# Antibody variants against ribosomal protein uL29

The target was bacterial uL29, a protein of the large ribosomal subunit. Its site was a helical surface mixing acidic, basic and neutral side chains, and the binder was an antibody Fv. All structures and outcomes here were computed, and no affinity was measured.

Target sequence: MKNSEITALSAEDLQEKLNTEKANLQTMRFAHAISPLENPIKIRETKRLVARLSTEVRRRENEANS

Starting Fv: VH: EVQLLESGGGLVQPGGSLRLSCAASGFTLSNHRMSWVRQAPGKGLEWVSSIRASSGKTYYADSVKGRFTISRDNSKNTLYLQMNSLRAEDTAVYYCARGGHPSVVYTIPMAVWGQGTTVTVSS VL: QAVLTQPASLSASPGASASLTCTLRSGIDVGINSIYWYQQKPGSPPQYLLRYESDSIKQQGSGVPSRFSGSKDASANAGILLISGLQSEDEADYYCMISLNNVYVFGGGTKLTVL

In silico complex, binder last:
């Protein structure tokens, strides 16, 4: 997902996308702990996406407080 | 003053249908996430359905998917819950709830609650 | 296995503190989830109390006294509602809630008795 797509999300869409990717990460990490995944690259990619979405959430929160 | 007023509850037989209404005043309903939450007698809270503010996308609990439909009429500032194929386990007080302000990044999904309307599904 | 587990009841004395726990099912990490808390008094609709994800990501409901606060116990995979300086009007049912893949799940609730 491109950074331009993240910054274009509405507040409600951004929060929903963040919640969805958090849920995906939890599912993949739990499945990996029980039965190792073939490709851990997907877990790493999802972690990075959660971090990027969280960064945009914090950026907007700081802007609202200015 | 922000108010939510549910109506349309009543006694209905299993397999029957009922439409609940939630009249909103003091705010524009389509600017907020709106939800239905139910509580069976002597039991806890169960989220039923939500509709998003701008997109109007809808979400349902597994227990009601295919039977219940959430909708809104923005000209009447009213939220609806159409309940079909009703079962005894659908007996509950049904609450209408409004989300927090849509411009806040951490949207609170059920911040303001109505008084509830009672649905009884019994032979 | 229930998604959120709360003890059915808890008793505490006026002026004391109560810790209400909300334990998430294995596979759902308390650390990355916001925990929402609701209070319900007999004969009344629920009322939103607060949301807690971290000390930097939290929100107090309008008019909710500061003696209500949220925290987490990561080792127990649990959210915590702390009520300090208990008053008789705090006697109520308390529900936790999370967003799980953009649907909402409530805990079973805890009945708090102030004796």
């Amino acid at each position: 997902m491109k950074n331009s797509e993240i910054t274009a999300l509405s507040a409600e869409d951004l929060q929903e996308k963040l919640n969805t990717e958090k849920a995906n990460l939890q599912t993949m990490r739990f499945a990996h702990a029980i039965s190792p995944l073939e490709n851990p690259i997907k877990i790493r990619e999802t972690k990075r996406l959660v971090a990027r979405l969280s960064t945009e959430v914090r950026r907007r929160e700081n802007e609202a407080n200015s | 003053e922000v108010q939510l007023l549910e109506s349309g509850g009543g006694l209905v037989q299993p397999g029957g249908s009922l439409r609940l209404s939630c009249a909103a005043s003091g705010f524009t309903l389509s600017n907020h996430r709106m939800s239905w939450v139910r509580q069976a007698p002597g039991k806890g809270l169960e989220w039923v359905s939500s509709i998003r503010a701008s997109s109007g996308k809808t979400y349902y609990a597994d227990s009601v998917k295919g039977r219940f439909t959430i909708s809104r009429d923005n000209s009447k500032n009213t939220l609806y819950l159409q309940m079909n194929s009703l079962r005894a386990e659908d007996t509950a007080v049904y609450y209408c709830a409004r989300g927090g302000h849509p411009s806040v990044v951490y949207t609170i999904p059920m911040a303001v609650w109505g008084q509830g309307t009672t649905v009884t599904v019994s032979s | 296995q229930a998604v959120l587990t709360q003890p059915a009841s808890l008793s505490a004395s006026p002026g004391a503190s109560a810790s209400l726990t909300c334990t998430l099912r294995s596979g759902i990490d308390v650390g990355i989830n916001s925990i929402y808390w609701y209070q319900q008094k007999p004969g009344s609709p629920p009322q939103y109390l607060l949301r807690y994800e971290s000390d930097s990501i939290k929100q107090q409901g309008s008019g909710v006294p500061s003696r209500f606060s949220g925290s987490k116990d990561a080792s127990a995979n649990a959210g915590i509602l702390l009520i300090s300086g208990l008053q008789s009007e705090d006697e109520a049912d308390y529900y936790c809630m999370i967003s799980l893949n953009n649907v909402y799940v409530f805990g079973g609730g805890t009945k708090l008795t102030v004796l």

Numbering is sequential along each chain. Antibody residues are marked heavy or light, and unmarked residues belong to the target. In the starting model, CDR-H1 and CDR-H2 faced the acidic patch of E12, D13 and E16, while CDR-H3 lay against V57 and E61. The light chain covered the stretch from E16 to Q26. Each mutant was made from, and compared with, the best design so far.

## Heavy S54->H / light N102->R

Heavy S54 in CDR-H2 only grazed E12. Light N102 in CDR-L3 rested against E16 and hydrogen-bonded to its backbone and to T20. The mutant scored below the starting design and was dropped. It gave no reliable binding pose, and the effects of the two larger side chains could not be separated.

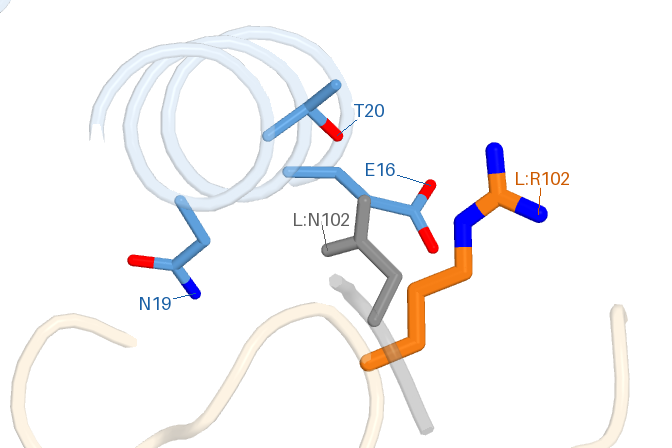
Light N102->R is shown near E16, N19 and T20, with the old side chain gray, the new one orange and target residues blue. In every panel, a dashed line is a polar contact in that particular model; the text goes by what most predictions agree on, which may be fewer bonds.

## Heavy Y59->R

Heavy Y59 in CDR-H2 hydrogen-bonded to E16. With arginine, predicted binding was about the same, so tyrosine stayed. The new side chain formed a salt bridge with E16, apparently trading one polar contact for another of similar value.

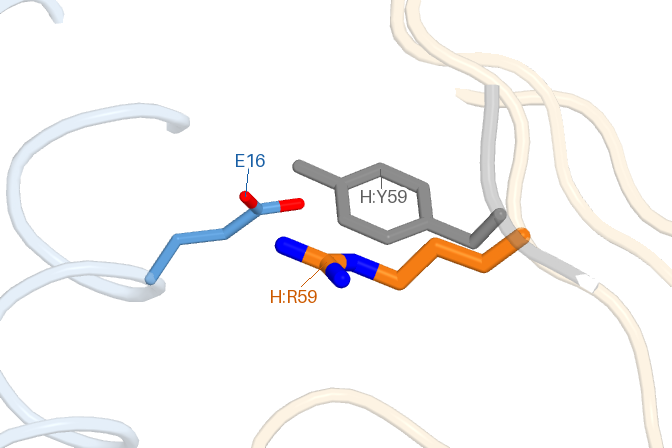
Heavy Y59->R is shown beside target E16.

## Heavy R52->Q

Heavy R52 in CDR-H2 lay against E12 and E16 and formed salt bridges with E12, D13 and E16. Glutamine was predicted to impair binding and was not kept. The complex could not be modelled with confidence, so lost charge pairing remained only a possible contributor.

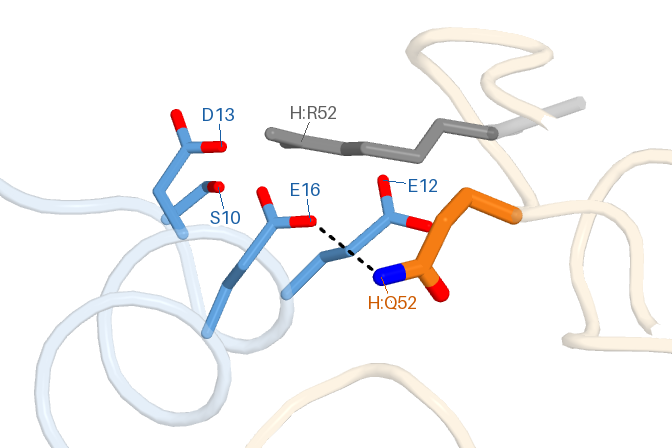
Heavy R52->Q is shown with target S10, E12, D13 and E16.

## Light E53->D

Light E53 in CDR-L2 formed a salt bridge with K22. The modelled interface deteriorated with aspartate, and glutamate was retained. No dependable pose emerged, but aspartate keeps the charge on a shorter side chain, which suggested that reach mattered.

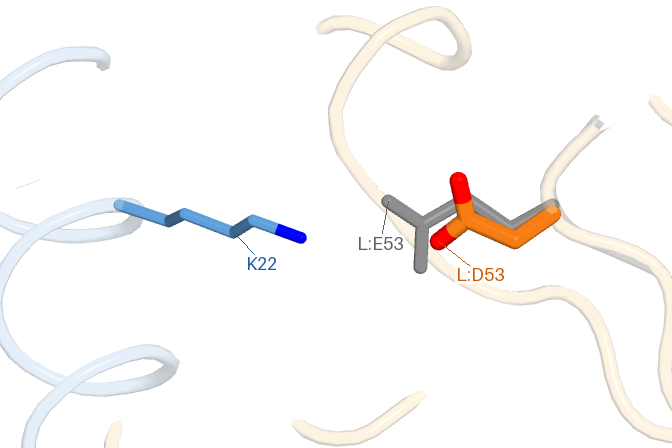
Light E53->D is shown near target K22, with the mutant laid onto the earlier design's pose.

## Light N33->H

Light N33 in CDR-L1 hydrogen-bonded to Q26. The histidine mutant scored about level with the starting design and was set aside. Histidine only brushed K22 and Q26, implying that the original hydrogen bond was dispensable.

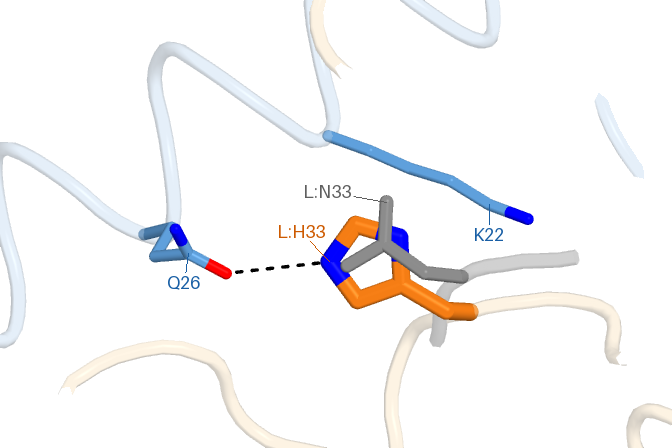
Light N33->H is shown with target K22 and Q26.

## Light G27->T / light E53->Y

Light G27 in CDR-L1 made marginal contact with Q26 and F30, while light E53 paired with K22. Together the swaps were expected to hurt, and neither was kept. The antibody could not be placed reliably. Loss of the salt bridge would fit the aspartate result, although the threonine may also have contributed.

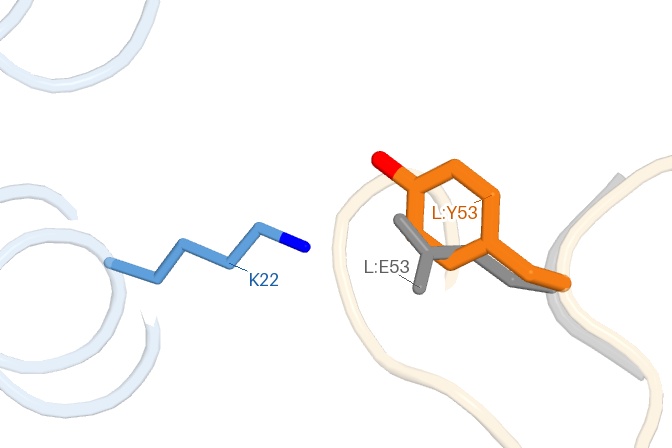
Light E53->Y is shown near target K22, with the mutant superimposed on the earlier design's pose.

## Heavy R52->N

This swap replaced the arginine that paired with E12, D13 and E16. Predicted binding was essentially unchanged, and arginine stayed. Asparagine sat against E12 and hydrogen-bonded to E16. Elsewhere, heavy V105 gained contact with R60 and heavy R33 lost its salt bridge to E16. A positive charge at heavy position 52 therefore seemed unnecessary, and charge loss alone could not explain the glutamine result.

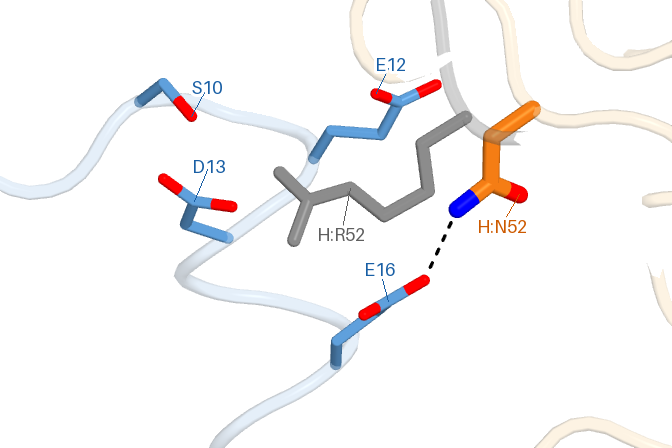
Heavy R52->N is shown with target S10, E12, D13 and E16.

## Heavy A53->G

Heavy A53 in CDR-H2 made a backbone hydrogen bond to E12. Glycine neither helped nor hurt in the prediction and was not adopted. The bond persisted, as it needs no side chain. Heavy K57 replaced heavy R33 as a salt-bridge partner of E16, and heavy R52 lost its packing there, changes that may have balanced out.

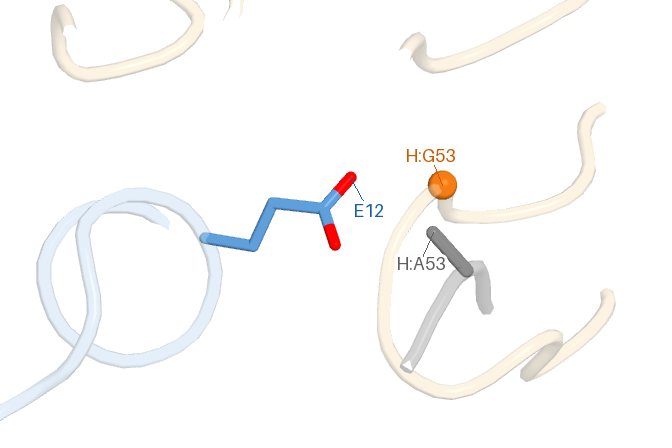
Heavy A53->G is shown beside target E12.

## Heavy V105->L

Heavy V105 in CDR-H3 made a hydrophobic contact with V57. The leucine mutant scored about the same, so valine remained. Leucine had no consistent contact with the target, suggesting that this packing contributed little.

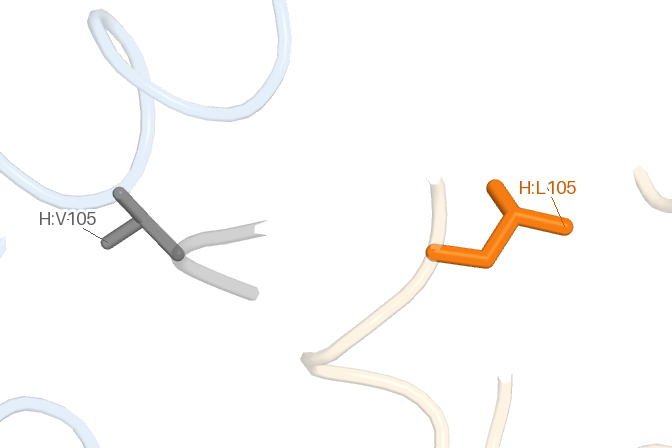
Heavy V105->L is shown with the old binder laid onto the new pose and no target residue close enough to draw.

## Heavy A53->N

Heavy A53, bonded to E12 through its backbone, next received a polar side chain. The modelled interface was comparable, and the starting design remained the best so far. Asparagine kept the bond and leaned on E12, while light I32 gained contact with L25. As with glycine, side-chain identity appeared to matter little here.

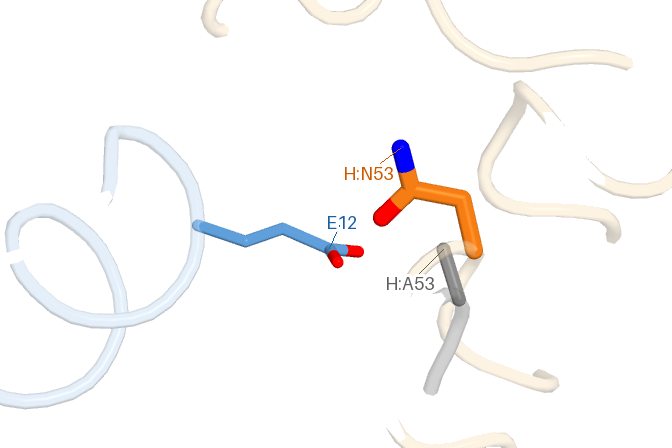
Heavy A53->N is shown beside target E12.

## Light I28->L

Light I28 in CDR-L1 touched Q26 only lightly. The mutant was predicted to bind better and became the best design so far. Leucine was equally peripheral to Q26, and heavy R33 lost its salt bridge to E16, so the contacts did not explain the gain.

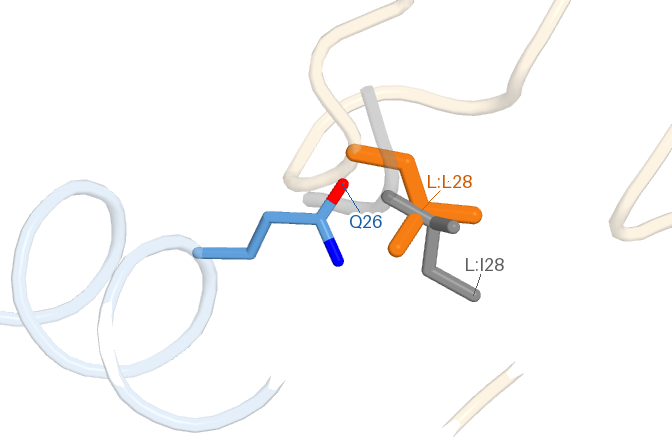
Light I28->L is shown beside target Q26.

## Light N102->G

In the design carrying light L28, light N102 rested on E16 and hydrogen-bonded to its backbone, N19 and T20. Glycine scored below that design and was rejected. It made no lasting target contact, and neighbouring light N101 lost its packing against A23. Removing the side chain probably loosened this part of CDR-L3.

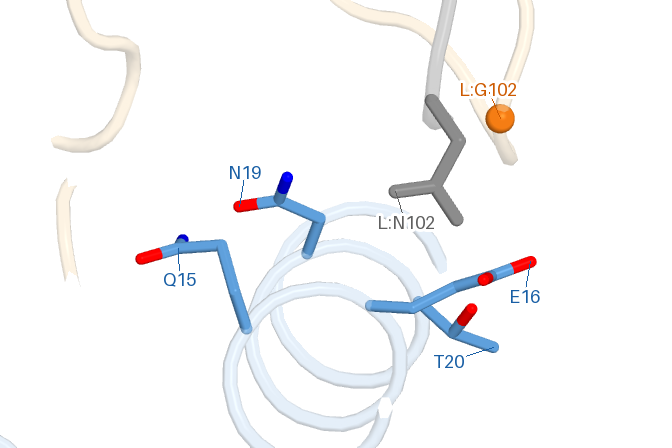
Light N102->G is shown with target Q15, E16, N19 and T20.

## Heavy R52->K / light N101->P

Heavy R52 lay against E12 and paired with E12, D13 and E16, while light N101 in CDR-L3 contacted A23. The mutant was predicted to bind worse and was discarded. Lysine kept the packing and the bridges to D13 and E16, but not the bridge to E12, which heavy R33 now touched. Proline still met A23, yet light N102 lost its E16 packing and its bonds to N19 and T20. Proline may have distorted the loop, though neither swap was tested alone.

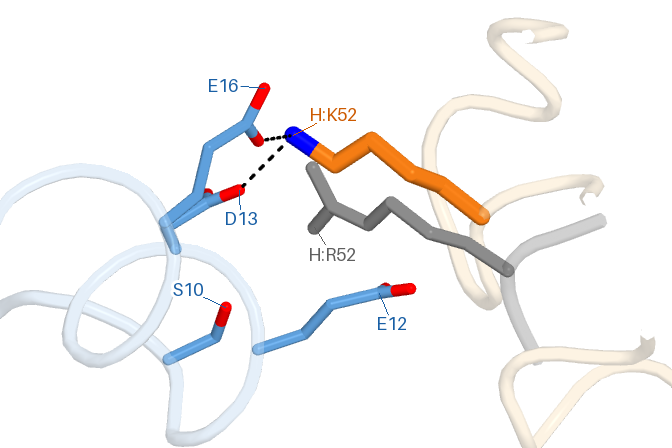
Heavy R52->K is shown with target S10, E12, D13 and E16.

## Light I57->D / light N101->G

Light I57 in CDR-L2 had no stable target contact, and light N101 rested against A23. The modelled interface improved, and both swaps were carried forward. Aspartate lay near the similarly charged E61, glycine only skimmed N19, T20 and A23, and light N102 lost its bonds to N19 and T20. These contacts did not account for the improvement, and neither swap could be credited individually.

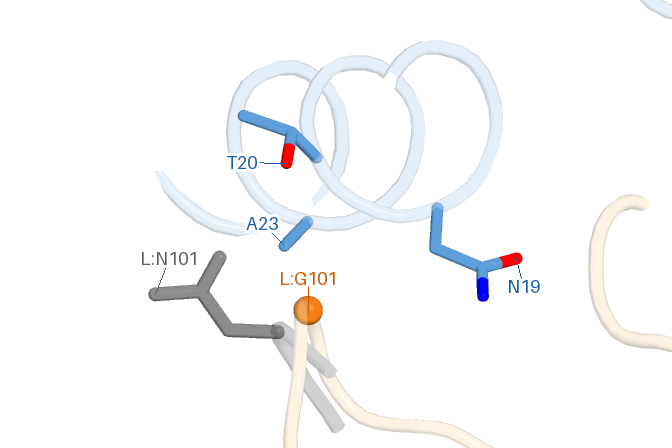
Light N101->G is shown with target N19, T20 and A23.

## Light N102->K

In the best design so far, light N102 retained only its packing against E16. Lysine was predicted to improve binding and was kept. It also lay against E16, and its positive charge plausibly suited that acidic surface, although no salt bridge was seen. Arginine here had scored below the start, but it came with heavy S54->H and replaced an asparagine that still made hydrogen bonds. Any benefit of charge may therefore depend on context.

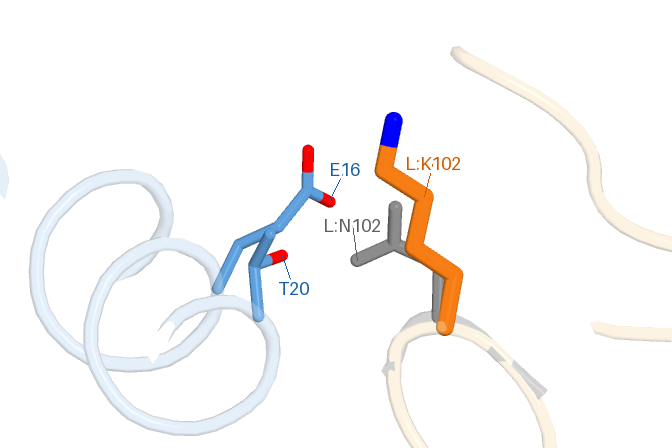
Light N102->K is shown with target E16 and T20.

## Light I28->L / I57->D / N101->G / N102->K

The best design overall combined these four light-chain swaps and scored far above the start. Its interface was predicted with moderate confidence.

Final Fv: VH: EVQLLESGGGLVQPGGSLRLSCAASGFTLSNHRMSWVRQAPGKGLEWVSSIRASSGKTYYADSVKGRFTISRDNSKNTLYLQMNSLRAEDTAVYYCARGGHPSVVYTIPMAVWGQGTTVTVSS VL: QAVLTQPASLSASPGASASLTCTLRSGLDVGINSIYWYQQKPGSPPQYLLRYESDSDKQQGSGVPSRFSGSKDASANAGILLISGLQSEDEADYYCMISLGKVYVFGGGTKLTVL

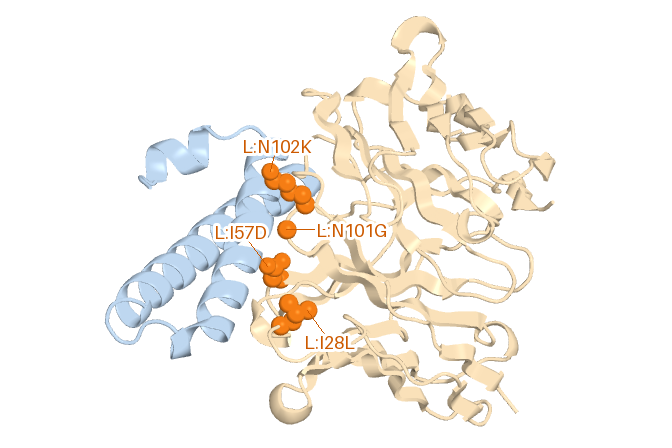
The final complex is shown with the target pale blue, the binder pale orange and side chains that differ from the start as orange spheres.

In this model, light L28 packed against Q26. Light D57 formed a salt bridge with R58 while remaining near E61, which was engaged by light R51 and heavy T107. Light D29 paired with R29, and light S99 hydrogen-bonded to N19. In CDR-H3, heavy V104 and heavy V105 lay against A64 and R60, respectively, and heavy Y106 now met A11 and E12.

## What the predictions favored

The predictions favored basic or hydrogen-bonding groups facing E12, D13 and E16. These came from arginine or asparagine at heavy 52, tyrosine or arginine at heavy 59, and the backbone at heavy 53, where alanine, glycine and asparagine fared alike. Opposite K22, glutamate was the preferred residue tried at light 53, while light I32 covered K22 and Q26. The models also favored leucine at light 28, aspartate at light 57 together with glycine at light 101, and, in that setting, lysine at light 102 against E16.

The swaps predicted to hurt on their own were heavy R52->Q, light E53->D and light N102->G. The combinations heavy S54->H / light N102->R, light G27->T / light E53->Y and heavy R52->K / light N101->P were also disfavored, but could be judged only as pairs.